Minibinder variants against a cellobiose-specific IIA component

The target is the cellobiose-specific IIA component of a bacterial PTS sugar-uptake system, from Bacilli; the chain shown may be one domain of it. Nothing here was tested for binding: structures and outcomes alike are computed by a structure prediction model.

Target sequence: MNSEQAIFEIIANAGDARDLTYQALDQVAEGNIEKAFELVEQAEKTMDQAHNAQTKLIQQEIQGEKVDGSLLMVHAQDHLMTAISEHQMVKRMLPIFKKLMKAEAK
Starting design: SSPEERRIQAEIARKEQRLARVIAEINGDPERAALLAWLIVGGLGVQVLTDPEATREKQLAPYAEGFPEDVAAVIAEIVEDFFRLREAIRRSR

Predicted structure:
């Protein structure tokens, strides 16, 4: 896989993680809090894959293999960092939603 | 932000520049080295400052193998600075 393809895979994986993160919120709205926690865990694993791939590209660049598409690397960083931030926000919200749903059921 | 937070942020910025210089010595490309340093530091900042489960060990693990020793050493200093920054932010609240 060449460097440009690897960068696109990072963007795709960050997007997949974001999709799973927002699906978790959808599941909360449907009353499925356990499913929401599962989706957030899946999103975390997908983000870890994207981050590890970016780290390996950085390692390759340091060791002398020039990666074309520096603007594309910045774009991949934007996708990855926003996915991480959104994931952390939702992950912190889930216990609050669980507590509120428990109070409402009573 | 507090004066302590601003001092630590300045330390991180200087260490980012040092990281870029160390990378440039290895890859011979100062502009690319600056980009790579910026990507590393930016990622560490987001991870440490947003994830309450972040640890020094977890943040260092990706750089433990395959990175030149000089580069990994500067990254370790920056990781420590981000954890110091996080603590300074918590104290100012």

The 93-residue starting design lies mainly against target helices. Its second helix carries much of the modelled interface: Arg32 pairs with the target's Glu61, Leu36 and Ile40 cover Ile58, and Val46 meets Met81 and Ile84. The loop after it (Thr50 to Glu53) faces the target's Gln88, Lys91 and Arg92. A later loop sets Phe67 and Pro68 against a greasy patch around Ile62.

1. Phe67 sits in a binder loop, its ring against the target's Thr55, Gln59 and Ile62. What does the larger aromatic ring of F67W do? Predicted affinity holds level, and the working design keeps Phe67. Trp67 retains all three contacts and adds Ile58. Both residues are large, greasy and aromatic, which probably explains why the model hardly separates them.

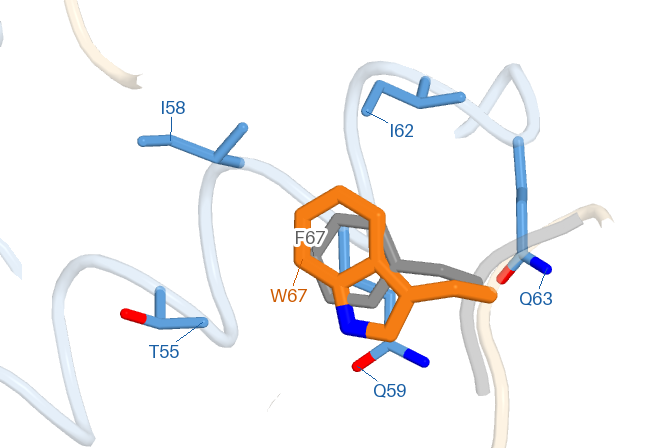
Close-up of F67W, with the old side chain in gray, the new one in orange and the target's Thr55, Ile58, Gln59, Ile62 and Gln63 in blue. Here and below, any dashes link polar atoms that lie close in one sampled model; the text counts only contacts that most of the models share.

2. How does the working design respond to L39Y on helix 2 together with F67T in the loop? This variant underperforms in silico and is set aside. Leu39 had rested on the target's Gln77 and hydrogen-bonded to it through its backbone; Phe67 had covered Ile62 and its neighbors. The new complex is not placed with confidence, so neither new contact can be read. Thr67 is small and more polar, perhaps a poor substitute for a ring on a greasy patch, but the two effects cannot be separated.

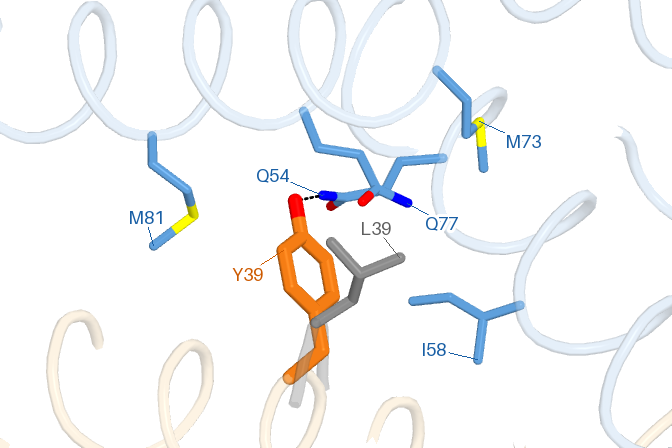
Close-up of L39Y with the target's Gln54, Ile58, Met73, Gln77 and Met81.

3. Ile40, on helix 2, lies against the target's Ile58. What follows from I40F, made alone? Predicted affinity falls, and Ile40 stays. The model no longer settles on a dependable placement for the binder. Phe is greasy too, so polarity is not the issue; its greater bulk may be what this spot cannot take.

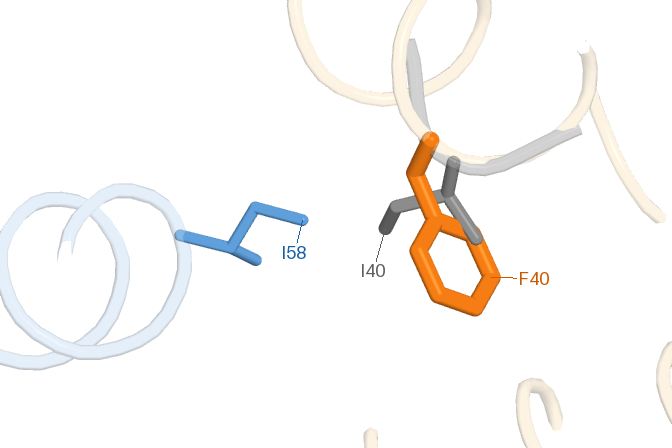
Close-up of I40F with the target's Ile58.

4. Suppose N27D, at the end of helix 1, is joined by R32E on helix 2. Where does predicted affinity go? It falls, and neither replacement is kept. Asn27 had only light contact with the target's Glu61 and Ile62, while Arg32 formed a salt bridge with Glu61 and its side chain hydrogen-bonded to the backbone of Val67. The new placement is uncertain. Both replacements bring negative charge near Glu61, so repulsion is a likely contributor.

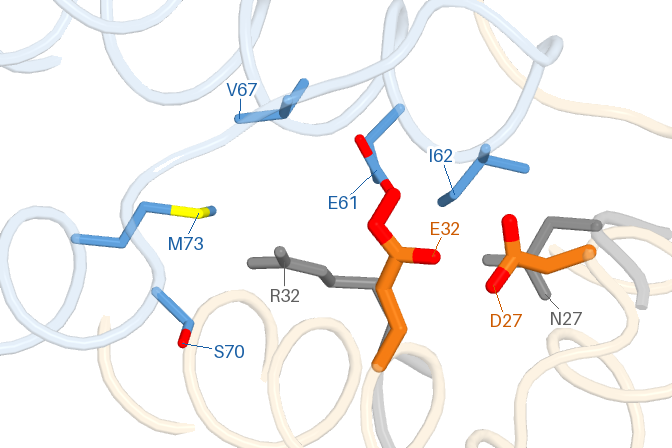
Close-up of N27D and R32E with the target's Glu61, Ile62, Val67, Ser70 and Met73.

5. What if three contact positions change at once, with R32H and L36A on helix 2 and T50Y in the following loop? The variant underperforms the working design, which stands. Before the change, Arg32 paired with the target's Glu61, Leu36 covered Ile58 and Ile62, and Thr50 touched Gln88. Afterwards the model gives no reliable placement. Ala36 is much smaller than Leu36 and probably leaves greasy surface uncovered, though the blame cannot be divided among the three.

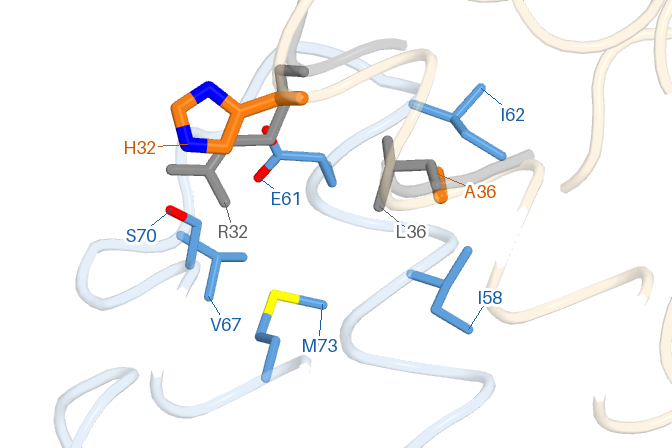
Close-up of R32H and L36A with the target's Ile58, Glu61, Ile62, Val67, Ser70 and Met73.

6. Gly42, on helix 2, has no side chain and only skims the target's Gln77 and Met81. What does G42R do? Predicted affinity rises, and Arg42 joins the working design. The new side chain lies along Gln77 and Met81, hydrogen-bonds to Gln77 and forms a salt bridge with Asp78. Since this is the only replacement, the gain belongs to it, and the opposite charges of Arg42 and Asp78 offer a plausible reason.

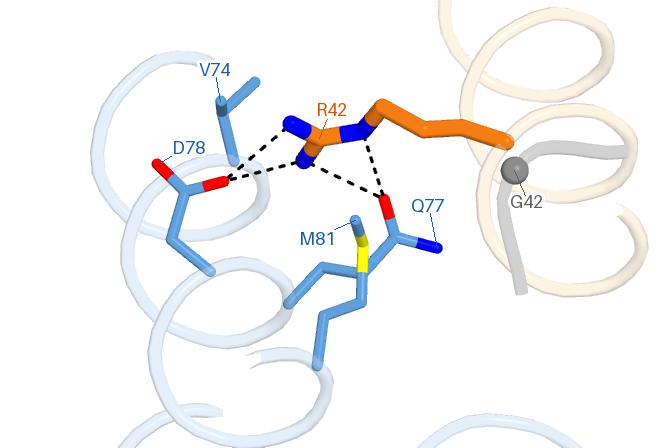
Close-up of G42R with the target's Val74, Gln77, Asp78 and Met81.

7. Along the same helix, L39M, G43T and Q47L are now made together. How does the trio fare? It far outperforms the working design in silico, and all three are carried forward. Met39 keeps its backbone hydrogen bond to the target's Gln77 and gains Ile58. Thr43 reaches His51, Gln54 and Met81, with hydrogen bonds to Gln54 and Gln77, where Gly43 offered little. Leu47 settles on Ile84, which Gln47 had only grazed. Arg42 meanwhile loses its bonds to Gln77 and Asp78. Thr43's small polar side chain seems suited to the two glutamines, but the credit is shared.

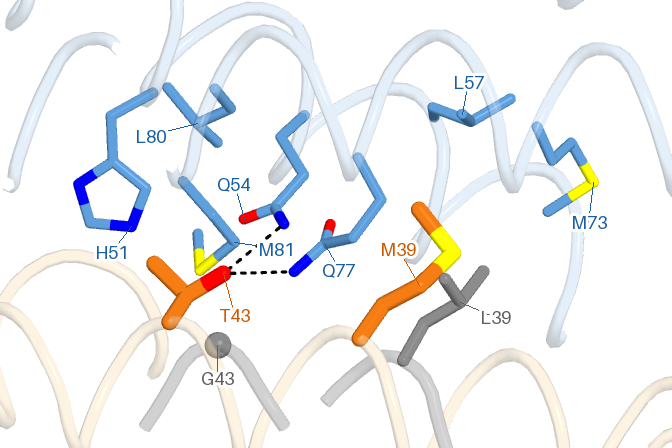
Close-up of L39M and G43T with the target's His51, Gln54, Leu57, Met73, Gln77, Leu80 and Met81.

8. Consider R32K and T43R on helix 2 with F67M in the loop. Does predicted affinity move? It falls, and the working design is unchanged. Lys32 keeps the salt bridge with the target's Glu61 but loses the hydrogen bond to Val67's backbone and the contact with Met73. Arg43 bonds to Gln54, Thr55 and the backbone of His51, so it is hardly idle. Met67 gives up Thr55 and Ile58. Losing Phe67's broad ring may matter, yet the trio hides each share.

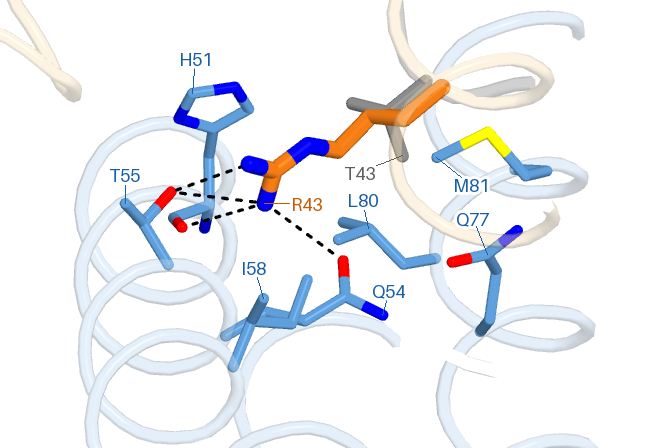
Close-up of T43R with the target's His51, Gln54, Thr55, Ile58, Gln77, Leu80 and Met81.

9. F67W returns, now on the improved background. Is the answer different? No: predicted affinity is again about the same, and Phe67 remains. Both rings cover the target's Thr55, Ile58, Gln59 and Ile62; with Trp67, the binder's Pro62 also touches Thr55. One large aromatic again appears to do the work of the other.

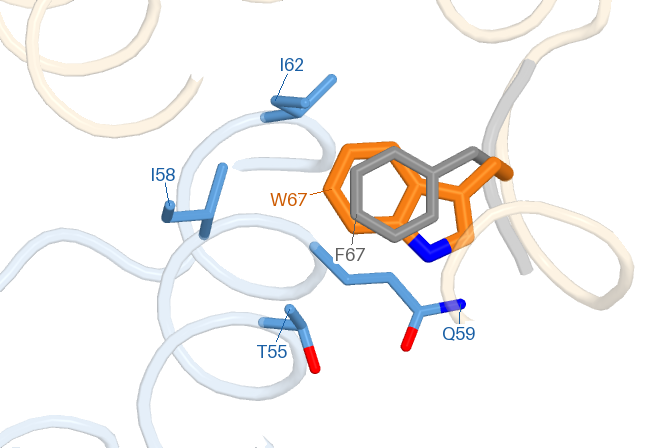
Close-up of F67W with the target's Thr55, Ile58, Gln59 and Ile62.

10. Asn27 and Pro68 both rest against the target's Ile62. What do N27T and P68I do together? Predicted affinity falls a long way, and both are dropped. Thr27 still meets Ile62, whereas Ile68 leaves it and merely grazes Gln59. That lost contact fits the result, but Ile is itself greasy, so polarity does not explain the move, and the contacts alone hardly account for so large a fall.

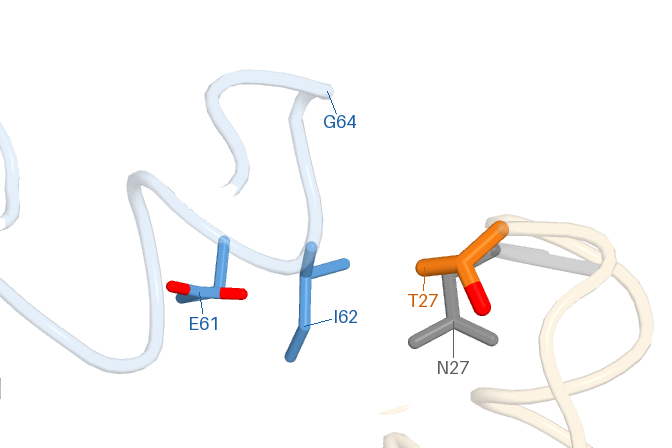
Close-up of N27T with the target's Glu61, Ile62 and Gly64.

11. What comes of three leucines at once: I26L on helix 1, M39L on helix 2 and T50L in the loop? The variant underperforms, and the working design holds. Leu26 has only slight contact with the target's Ile62. Leu39 retains Gln77 but loses Ile58, Met73 and its backbone hydrogen bond. Leu50 keeps its backbone bond to Arg92 while trading Gln88 for Ser85. The thinner contact on greasy target residues probably contributes, with no single culprit.

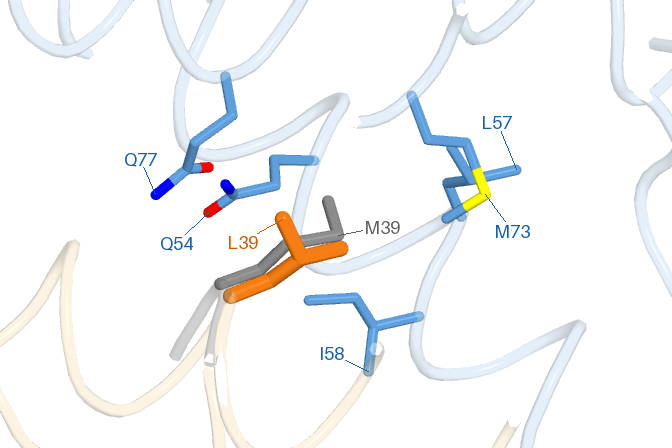
Close-up of M39L with the target's Gln54, Leu57, Ile58, Met73 and Gln77.

12. Helix 2 next receives R42V, T43F and L47I. Where does that leave predicted affinity? Far lower, so none is kept. Val42 rests on the target's Met81 and Ile47 still meets Ile84. Phe43 touches more residues than Thr43 did, adding Gln77, Leu80 and Ile84, but its side chain cannot hydrogen-bond to Gln54 and Gln77 as Thr43's did. That loss may outweigh the added greasy contact, though three replacements are in play.

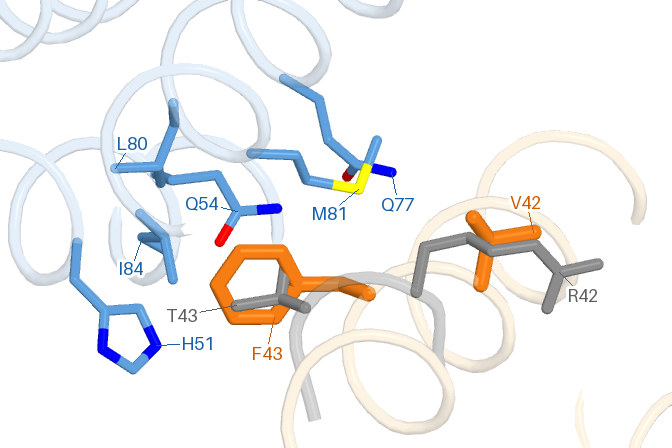
Close-up of R42V and T43F with the target's His51, Gln54, Gln77, Leu80, Met81 and Ile84.

13. How does the model judge L36Y on helix 2 with D51Y and E53Q in the loop? It predicts weaker binding, and the working design stays. Tyr36 actually gains Ile62, Met73 and a hydrogen bond to the target's Glu61, and Tyr51 bonds to His87. Gln53, however, is uncharged and loses Glu53's salt bridge with Lys91. That loss may weigh against the gains, but the contacts do not settle the matter.

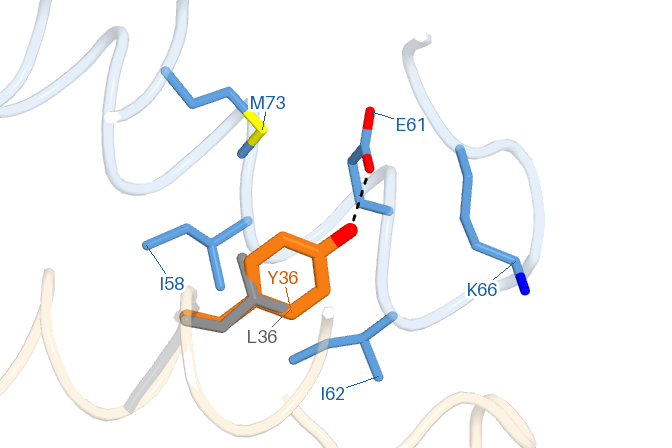
Close-up of L36Y with the target's Ile58, Glu61, Ile62, Lys66 and Met73.

14. Now take L36F on helix 2, P52N in the loop after it and P68I in the later loop. What is the outcome? Predicted affinity drops far below that of the working design, which is retained. The binder also shifts to a different pose: Phe36 leaves the target's Ile58 and Glu61 for Tyr22, Leu25, Glu86, Met89 and Val90, while Asn52 and Ile68 hold no lasting contact. Because the whole arrangement moves, no single replacement can be blamed.

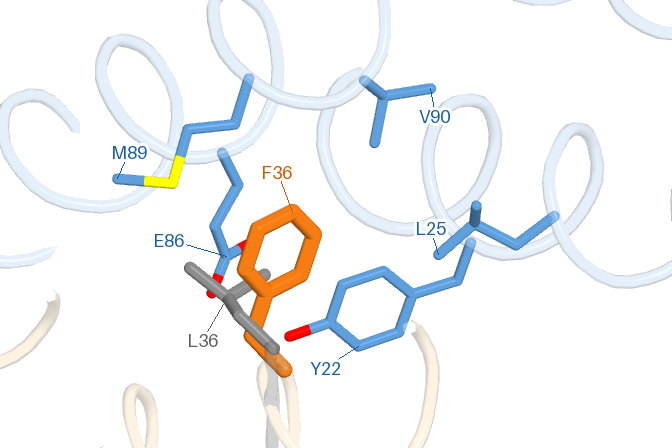
Close-up of L36F with the target's Tyr22, Leu25, Glu86, Met89 and Val90, the old binder laid onto the new pose.

15. Val46, near the end of helix 2, covers the target's Met81, Ile84 and Ser85; Thr50, in the loop, touches Gln88. What do V46G and T50E do as a pair? Predicted affinity rises, and both enter the working design. Gly46 gives up the greasy contacts but gains a backbone hydrogen bond to Gln88. Glu50 adds a salt bridge with Arg92 to its existing backbone bond, and Asp51 now pairs with Lys91. Negative charge facing this basic stretch is a likely benefit, though the pair was not split.

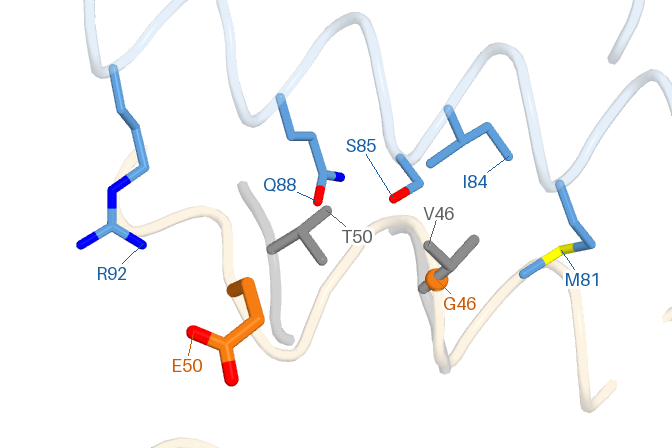
Close-up of V46G and T50E with the target's Met81, Ile84, Ser85, Gln88 and Arg92.

16. What does trimming helix 2 with L47V do, alongside E65V in a loop? The variant underperforms in silico, and Leu47 and Glu65 stay. Val47 keeps the target's Ile84 but loses His51 and the backbone hydrogen bond to Gln88. Position 65 still bonds to Gln59, because its backbone makes that bond. Val's shorter side chain plausibly explains the lost His51 contact, but E65V may also play a part.

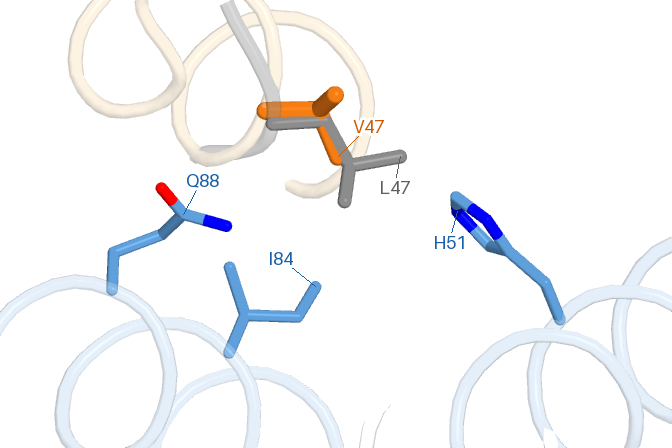
Close-up of L47V with the target's His51, Ile84 and Gln88.

17. Finally, D51S and P68K alter both contact loops. What happens? Predicted affinity falls far, and the working design is left as it was. Ser51 has no charge to pair with the target's Lys91 and only skims Gln88. Lys68 leaves Ile62 for a faint contact with Gln63. The lost salt bridge is a reasonable partial explanation, but the two replacements cannot be told apart.

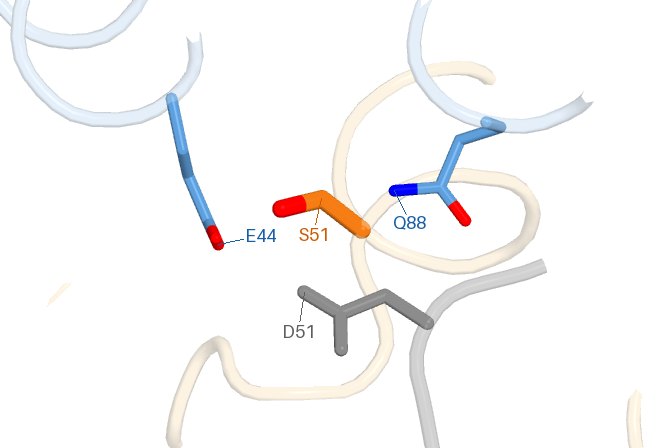
Close-up of D51S with the target's Glu44 and Gln88, the old binder laid onto the new pose.

The best design overall is therefore the one reached with V46G and T50E, which also carries G42R, L39M, G43T and Q47L. Its predicted affinity is far above the starting design's, and its modelled interface is confident.

Final design: SSPEERRIQAEIARKEQRLARVIAEINGDPERAALLAWMIVRTLGGLVLEDPEATREKQLAPYAEGFPEDVAAVIAEIVEDFFRLREAIRRSR

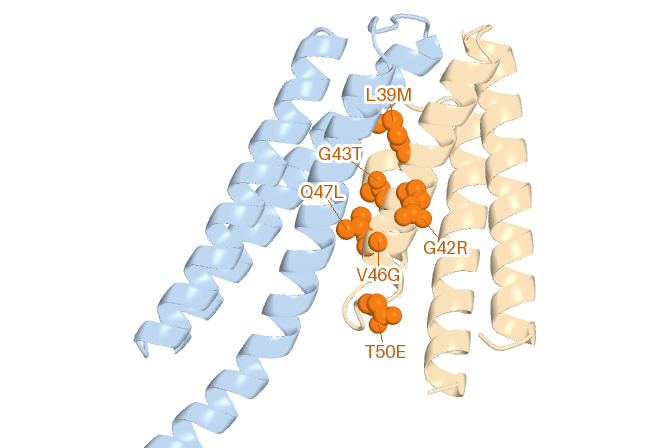
The whole final complex, with the target in pale blue, the binder in pale orange and the side chains that differ from the start as orange spheres.

What does this target want from a binder? The predictions favor a helix whose greasy face covers Ile58, Met73 and Ile84, with Leu36, Ile40, Met39 and Leu47 in those roles. Phe at 40 fails on its own; other choices at 36 and 47 fail only in company, so their lessons are softer. Between these residues, a small hydroxyl side chain, Thr43, suits Gln54 and Gln77 better than Arg or Phe appears to.

Charge should oppose charge. Arg32 answers Glu61, and every substitute tried there sits in a losing set, even Lys, which keeps the salt bridge. Acids at 50, 51 and 53 answer Lys91 and Arg92, so uncharged replacements at 51 and 53 look unwise. Arg42 helps when added alone, although its bonds to Gln77 and Asp78 later disappear from the model.

Around Ile62, position 67 wants a large aromatic, Phe or Trp alike, and Pro68 is best left alone: Ile and Lys there appear only in variants that fall far. Above all, the predictions advise against acids near Glu61, and against counting contacts as proof of gain, since several losing variants add them.